Engineer: How does a small protein grip a surface that is part oily and part charged? This site offers a tryptophan and two valines, then a stretch of glutamate, arginine and lysine, then a tyrosine and an isoleucine. The target is an IS3 family transposase from Clostridia, possibly just one domain of it, and the binder is a 73-residue minibinder.

Target sequence: MDRPDQAWSIDITYIKMGRSHMYLTAIIDWYSSFIVGYELSDTLDTAPVLAAVTNAMEQYGNPEIINSDQGSQFTSNDYIEFLKAKNIRQSMDEKARWVDNVVIERWFRSLKTELIYINEYSNPRELRQQIGGYIKDYNNERPHQALGYKLPVQVYQTKSVCNAA

Starting binder: QNYYYMEEYIKEAKESAEELEEILKYFDDDEAKRKAEEFKNIFENGNEEEKVKIVMEVFDMYDYYRIKLKKLQ

Backbone model:
């Protein structure tokens, strides 16, 4: 991958909150590690996935490719037809081909170890606010060694109109 | 971009699974202990595909119990 918005990865992780679970859908740009979208939901359905993708595209434009695992949300007719209608190529991980999805999985690990597991949450509104703040700080204030100590937003903002031509 | 080689992830996860078993001695959670033993068996006897499938689950459990143990101490 050699530019922003060429490929995004989407995945869902669960977050324990008291005696229940919330589900976080997140979308990361492969090239920049910038989080382009997320949605926190109390259900593991396709609708929150579509909401996350819709919001990301409204804010940042469309990618060429969205990669996911083979979870039921990503193999659903609603999701497949949504991407098809927008002319976005759907890519799915096959059999231990980790390179494609490791970026989002590593980001979930950072979120959990740096925010979620060090706290106790019993209020969905509080959890949502904290995740939003974490993503804002991550995108805008977190230097990455692999990016030459640049911020995700700095690398993401190198995108140009040439990818539209 | 921030990609890690698959072999390095498997190696890290195997080390984490070994530590997870020790960490779980401080918890009364038989299901977690059985799962940790399953992880170690897969790293010892499984093929590459089986090992890759558990890497993220291992990290997740290791991180959770490691952080919870630290808060207890």
């Amino acid at each position: 991958m050699d530019r922003p918005d060429q490929a995004w990865s989407i995945d869902i992780t669960y977050i324990k909150m008291g005696r229940s679970h919330m589900y976080l859908t997140a979308i990361i740009d492969w090239y920049s590690s910038f989080i382009v979208g997320y949605e926190l939901s109390d259900t593991l359905d396709t609708a929150p996935v579509l909401a996350a993708v819709t919001n990301a595209m409204e804010q940042y434009g469309n990618p060429e490719i969205i990669n996911s695992d083979q979870g039921s949300q990503f193999t659903s007719n609603d999701y497949i037809e949504f991407l098809k209608a927008k002319n976005i190529r759907q890519s799915m991980d096959e059999k231990a081909r980790w390179v494609d999805n490791v970026v989002i999985e590593r980001w979930f690990r950072s979120l959990k170890t740096e925010l979620i597991y060090i706290n106790e949450y019993s209020n969905p509104r509080e959890l949502r606010q904290q995740i939003g703040g974490y993503i804002k700080d991550y995108n805008n204030e977190r230097p990455h060694q692999a990016l030459g100590y640049k911020l995700p937003v700095q690398v993401y903002q190198t995108k140009s109109v040439c990818n539209a031509a | 971009q921030n990609y890690y080689y698959m072999e390095e992830y498997i190696k890290e996860a195997k080390e984490s699974a070994e530590e997870l078993e020790e960490i779980l001695k401080y918890f009364d959670d038989d299901e977690a202990k059985r799962k940790a033993e399953e992880f170690k068996n897969i790293f010892e006897n499984g093929n590459e595909e089986e090992k890759v499938k558990i890497v993220m689950e291992v990290f997740d459990m290791y991180d959770y119990y490691r952080i919870k143990l630290k808060k207890l101490q």

Analyst: The structures and the effects on binding are all computed, not measured. The binder's third helix runs along the site from target Trp98 to Ile118, while its first helix adds contacts with target Trp98, Val102 and Arg109. Each trial mutates the binder and is compared with the parent sequence, the best design so far.

Engineer: What comes of glutamate 49 to arginine, aspartate 60 to serine and lysine 68 to glutamate?

Analyst: They are predicted to be severely damaging, leaving no reliable pose. In the parent, binder Asp60 forms a salt bridge with target Lys112 and a hydrogen bond with Tyr117, which a short, neutral serine may not replace. Binder Lys68 bonds to the target's Tyr117 backbone, and Glu49 only grazes target Lys95. No single mutation can be blamed.

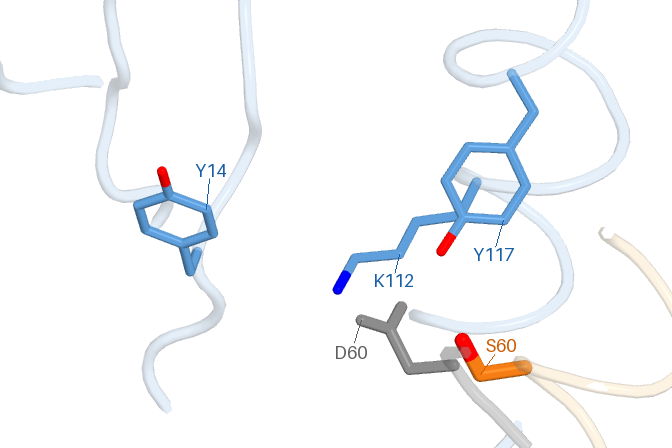
Aspartate 60 to serine near target Lys112 and Tyr117, with the old side chain gray, the new one orange and target residues blue. Each close-up shows one of several predicted models, with close polar atoms joined by dashes; a bond that most other predictions lack is treated as absent in the text.

Engineer: And aspartate 63 to serine with arginine 66 to leucine?

Analyst: That pair is predicted to be very damaging, with no dependable placement. Binder Asp63 lies against target Arg109, Thr113 and Tyr117 and pairs with the arginine's charge. Binder Arg66 hardly reaches target Thr113, so the missing carboxylate is the likelier cause.

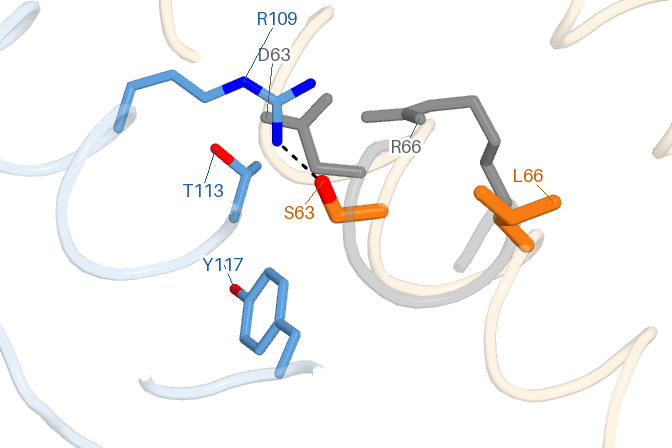
Aspartate 63 to serine and arginine 66 to leucine, with target Arg109, Thr113 and Tyr117.

Engineer: How about glutamine 1 to valine, tyrosine 9 to leucine and aspartate 60 to tryptophan?

Analyst: The prediction is heavily damaging, and the pose becomes uncertain. Binder Gln1 has no steady contact, but Tyr9 covers target Trp98 and Val102. Leucine offers less surface there, and tryptophan at 60 cannot form the salt bridge to target Lys112. Either could matter.

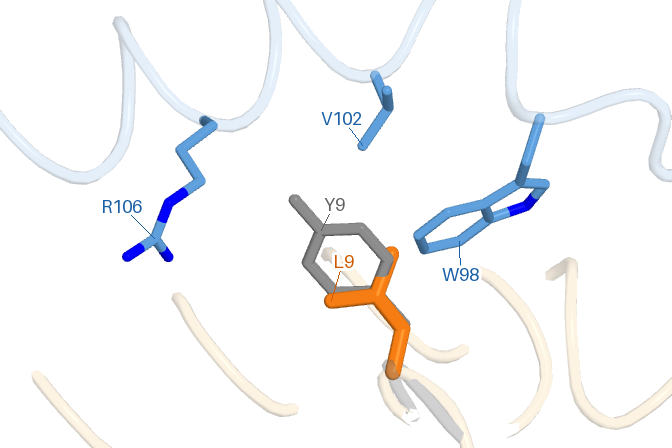
Tyrosine 9 to leucine, laid onto the parent's pose, with target Trp98, Val102 and Arg106.

Engineer: What about glutamate 12 to glutamine, methionine 56 to arginine and phenylalanine 59 to aspartate?

Analyst: These are predicted to be damaging, despite two new salt bridges. Binder Arg56 pairs with target Glu105, and binder Asp59 with target Arg109. However, position 56 stops packing on target Trp98, and Gln12 loses the glutamate's bridge to target Arg109. Charged groups pay to shed water, so the new pairs may not cover those losses.

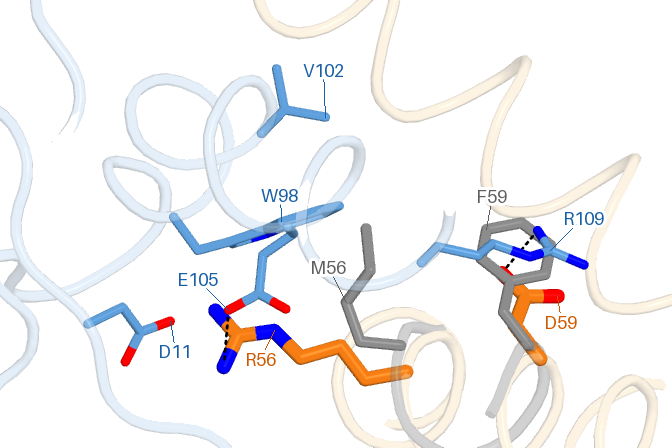
Methionine 56 to arginine and phenylalanine 59 to aspartate, with target Trp98, Glu105 and Arg109.

Engineer: Take tyrosine 9 to glutamine, methionine 56 to glutamine and phenylalanine 59 to isoleucine.

Analyst: A strongly damaging effect is predicted, without a trustworthy pose. Binder Tyr9 and Met56 both rest on target Trp98, and two polar amides probably cover its ring poorly. The share due to position 59, beside target Arg109, is unknown.

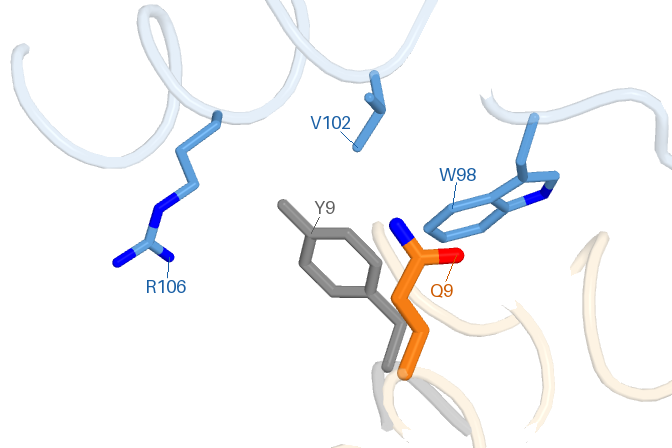
Tyrosine 9 to glutamine, laid onto the parent's pose, with target Trp98, Val102 and Arg106.

Engineer: What happens with methionine 6 to lysine, valine 52 to isoleucine and arginine 66 to glutamine?

Analyst: They are predicted to be plainly damaging. Binder position 6 loses its light touch on target Trp98. Binder Ile52 still packs on that tryptophan but lacks the valine's backbone hydrogen bond to it, and Gln66 loses a marginal contact with target Thr113. Small losses may be adding up.

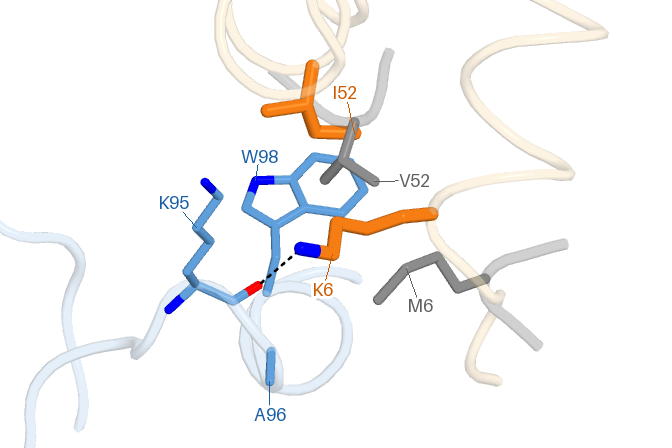
Methionine 6 to lysine and valine 52 to isoleucine, with target Lys95, Ala96 and Trp98.

Engineer: And glutamate 12 to alanine, tyrosine 64 to phenylalanine and isoleucine 67 to phenylalanine?

Analyst: This set is predicted to be highly damaging, with no settled pose. Alanine cannot keep the salt bridge to target Arg109. Binder Tyr64 leans on target Tyr117, and binder Ile67 fits against target Thr113, Tyr117 and Ile118, where a rigid ring might be too bulky.

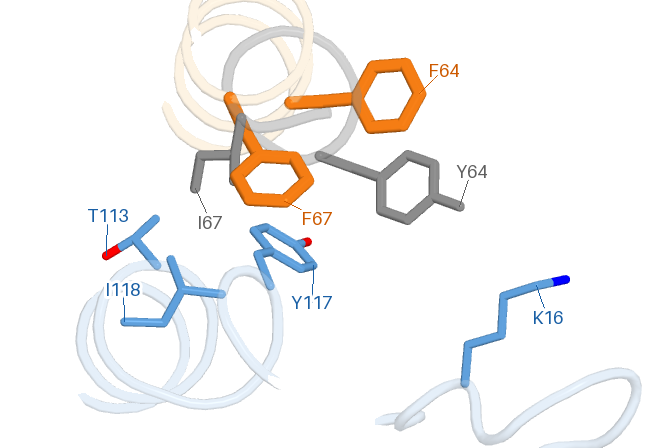
Isoleucine 67 to phenylalanine and tyrosine 64 to phenylalanine, with target Thr113, Tyr117 and Ile118.

Engineer: What of phenylalanine 59 to tyrosine with aspartate 60 to serine?

Analyst: It is predicted to be badly damaging, and the binder finds no clear position. The tyrosine adds only a hydroxyl to the ring against target Arg109, whereas serine removes the charge facing target Lys112, making it the stronger suspect.

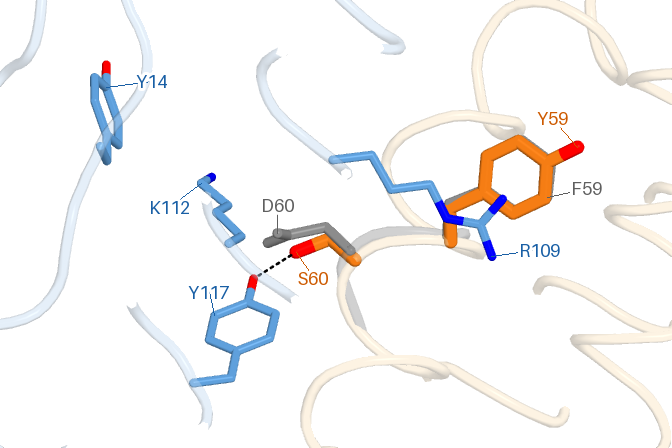
Aspartate 60 to serine and phenylalanine 59 to tyrosine, with target Arg109, Lys112 and Tyr117.

Engineer: How do tyrosine 4 to phenylalanine and phenylalanine 59 to leucine fare?

Analyst: They are predicted to be advantageous, and both enter the parent sequence. Binder position 4 has no steady target contact before or after, and Leu59 packs on target Arg109 as the phenylalanine does. Leucine suits helices well, but the contacts do not explain the gain.

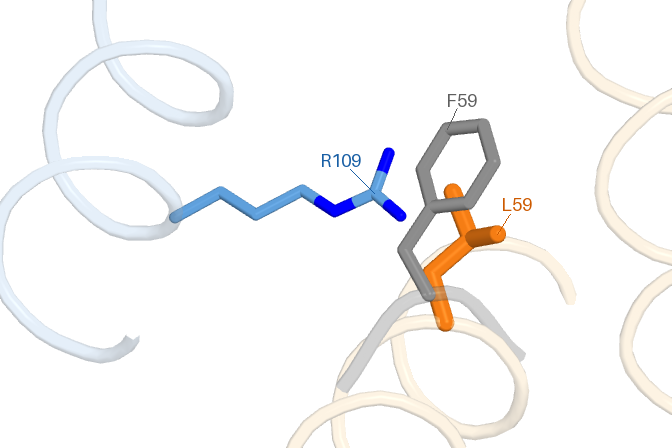
Phenylalanine 59 to leucine, with target Arg109.

Engineer: What about methionine 6 to leucine, methionine 56 to serine and aspartate 63 to glutamate?

Analyst: The trio is predicted to be severely damaging, with no reliable pose. In this parent, binder Met6 packs on target Trp98 and binder Met56 on target Glu105, and serine would leave a gap. Glutamate at 63 keeps the charge, but its extra carbon could misplace it against target Arg109.

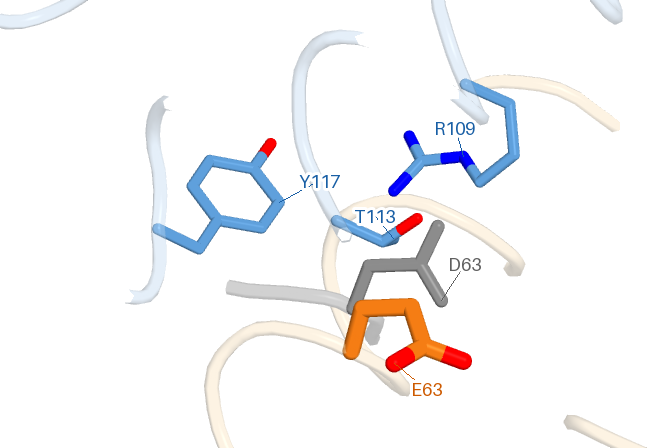
Aspartate 63 to glutamate, with target Arg109, Thr113 and Tyr117.

Engineer: And asparagine 2 to aspartate, leucine 59 to phenylalanine and aspartate 63 to arginine?

Analyst: Those are predicted to be very damaging, and the placement is unresolved. Arginine at binder position 63 would face target Arg109, probably turning attraction into repulsion. The set also undoes Leu59 and puts a charge where binder Asn2 meets target Val99.

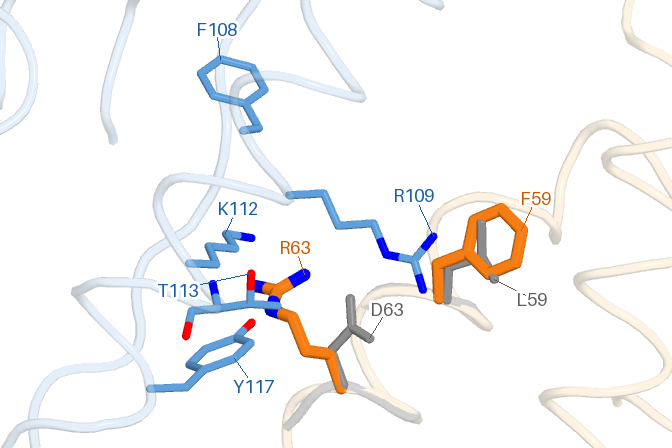
Aspartate 63 to arginine and leucine 59 to phenylalanine, laid onto the parent's pose, with target Arg109, Lys112 and Tyr117.

Engineer: What follows from asparagine 2 to glutamate, tyrosine 5 to isoleucine and methionine 56 to phenylalanine?

Analyst: An advantageous effect is predicted, and all three are carried forward. Binder Phe56 reaches target Trp98, Val102 and Glu105, where the parent's methionine packs only on Glu105. Binder Ile5 makes a new contact with target Val99, which Glu2 also touches. Fuller coverage of the nonpolar patch is a plausible reason, though the credit cannot be divided.

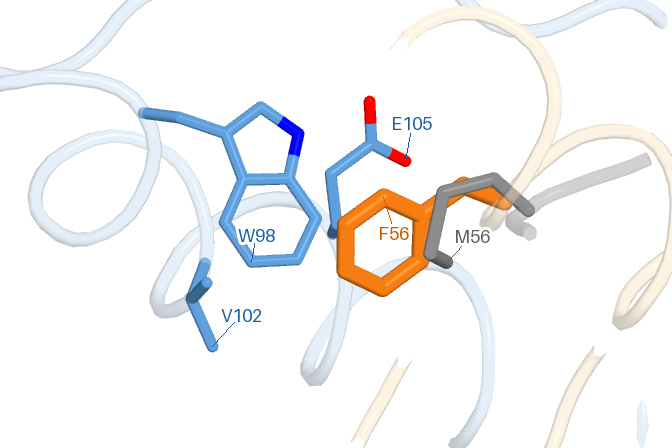
Methionine 56 to phenylalanine, with target Trp98, Val102 and Glu105.

Engineer: How about valine 52 to tryptophan with leucine 59 to tyrosine?

Analyst: The pair is predicted to be tolerated, with little change, so the parent stays. Binder Trp52 adds target Val102 to its Trp98 contact, and Tyr59 still packs on target Arg109. Perhaps offsetting the addition, binder Tyr9 loses target Trp98 and binder Lys68 loses its bond to the target's Tyr117 backbone. Since tyrosine can fit at 59, suspicion grows on Ser60 in their earlier pairing.

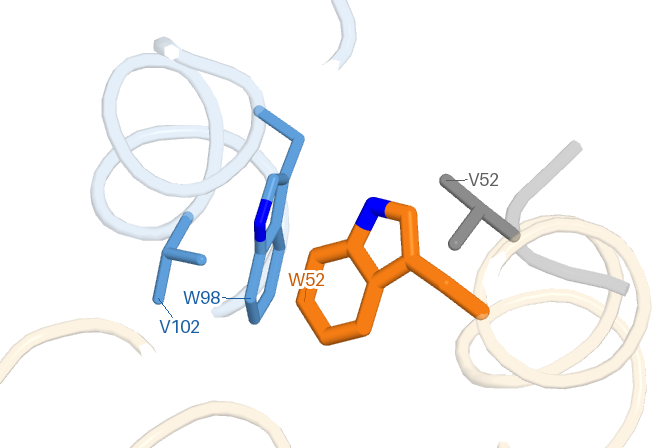
Valine 52 to tryptophan, with target Trp98 and Val102.

Engineer: And glutamate 2 to glutamine, tyrosine 3 to glutamine and lysine 68 to alanine?

Analyst: These are predicted to be advantageous and join the parent sequence. Binder Gln2 stays on target Val99, now without a charge, and Gln3 gives up a faint contact with target Ala96. Binder Ala68 loses both the bond to the target's Tyr117 backbone and a salt bridge with target Glu120, but binder Lys71 takes over the backbone bond. Lys68 thus looks dispensable, though the contacts give no clear reason for a gain.

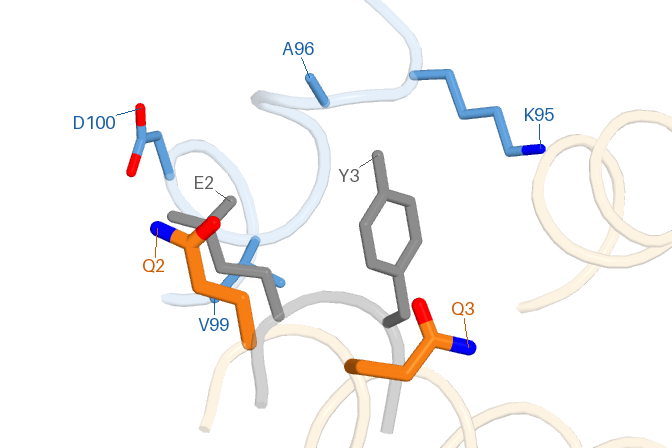
Glutamate 2 to glutamine and tyrosine 3 to glutamine, with target Ala96, Val99 and Asp100.

Engineer: What about methionine 6 to leucine, phenylalanine 56 to methionine and leucine 59 to phenylalanine?

Analyst: They are predicted to be strongly damaging. Binder Leu6 still meets target Trp98, and Phe59 still meets target Arg109, while Met56 keeps target Trp98 and Glu105 but loses Val102. That loss fits a preference for a ring at 56, but hardly explains so large a drop alone.

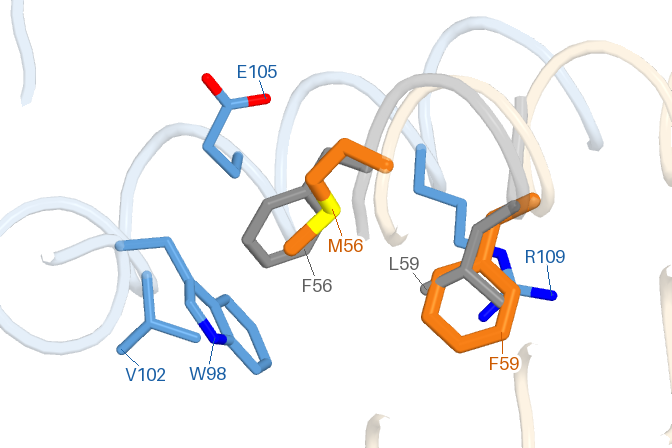
Phenylalanine 56 to methionine and leucine 59 to phenylalanine, with target Trp98, Val102, Glu105 and Arg109.

Engineer: Consider tyrosine 9 to glutamate, glutamate 49 to leucine and aspartate 60 to arginine.

Analyst: The predicted effect is heavily damaging, with no credible pose. Binder Tyr9 spans target Trp98, Val102 and Arg106, so glutamate would put a charge on a largely nonpolar patch. Binder Arg60 would likely repel target Lys112. Binder Glu49, which just brushes target Lys95, has less to lose.

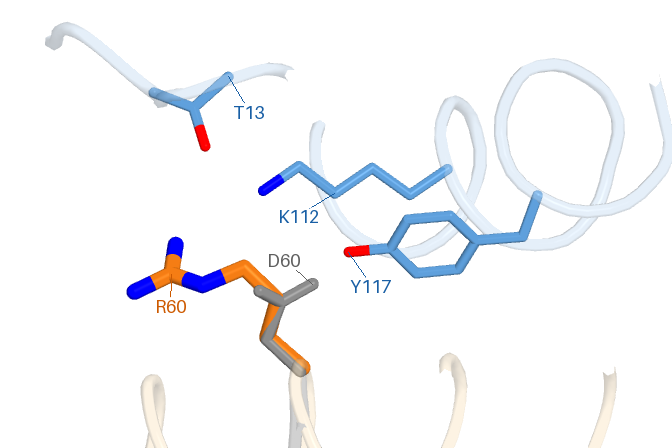
Aspartate 60 to arginine, laid onto the parent's pose, with target Lys112 and Tyr117.

Engineer: And phenylalanine 56 to arginine with isoleucine 67 to methionine?

Analyst: Together they are predicted to be highly damaging, leaving the pose in doubt. Arginine could pair with target Glu105, as it does in the earlier trial, but probably covers target Trp98 and Val102 poorly. Flexible methionine may also fit less snugly than isoleucine against target Thr113, Tyr117 and Ile118.

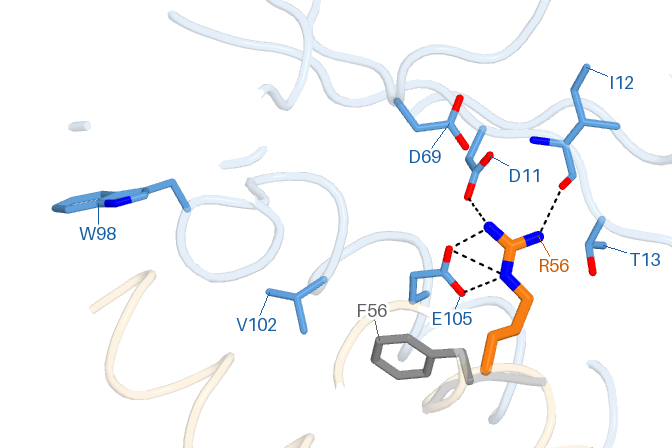
Phenylalanine 56 to arginine, with target Trp98, Val102 and Glu105.

Engineer: What comes of phenylalanine 56 to tryptophan with leucine 59 to glutamine?

Analyst: They are predicted to be tolerated, about level with the parent, which is kept. Binder Trp56 retains target Trp98, Val102 and Glu105 and adds Arg106. Binder Gln59 packs on target Arg109 and adds a hydrogen bond to it. Extra contacts do not guarantee a gain.

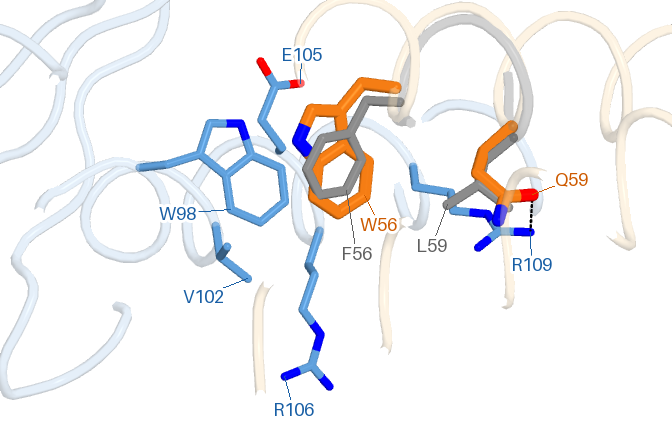
Phenylalanine 56 to tryptophan and leucine 59 to glutamine, with target Trp98, Val102, Arg106 and Arg109.

Engineer: Which design is best overall?

Analyst: It is the parent sequence carrying Gln2, Gln3, Phe4, Ile5, Phe56, Leu59 and Ala68. It is predicted to bind far better than the start, with a confidently modelled interface.

Final binder: QQQFIMEEYIKEAKESAEELEEILKYFDDDEAKRKAEEFKNIFENGNEEEKVKIVFEVLDMYDYYRIALKKLQ

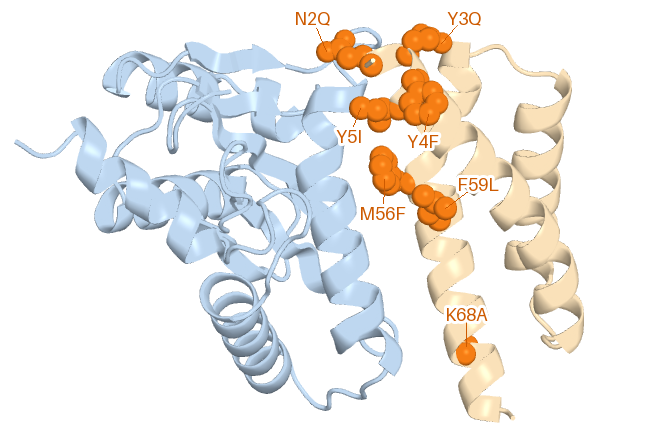
The whole final complex, with the target pale blue, the binder pale orange and the side chains that differ from the start as orange spheres.

Engineer: So what does this target want from a binder?

Analyst: The predictions favor broad nonpolar coverage of target Trp98, Val99 and Val102, supplied by binder Tyr9, an aromatic ring at 56, and Ile5, Met6, Val52 and Val55. Along the charged stretch they favor acids, with binder Glu12 and Asp63 facing target Arg109 and binder Asp60 facing target Lys112. Leucine suits binder position 59, though tyrosine and glutamine pass in combination. At the far end, binder Tyr64, Ile67 and Lys71 hold the region around target Tyr117 and Ile118.

Since the mutations come in groups, these preferences are inferences. The predictions argue against replacing Tyr9 or Ile67, placing small or polar side chains at 56, and removing, lengthening or reversing the binder's acidic side chains at 60 and 63.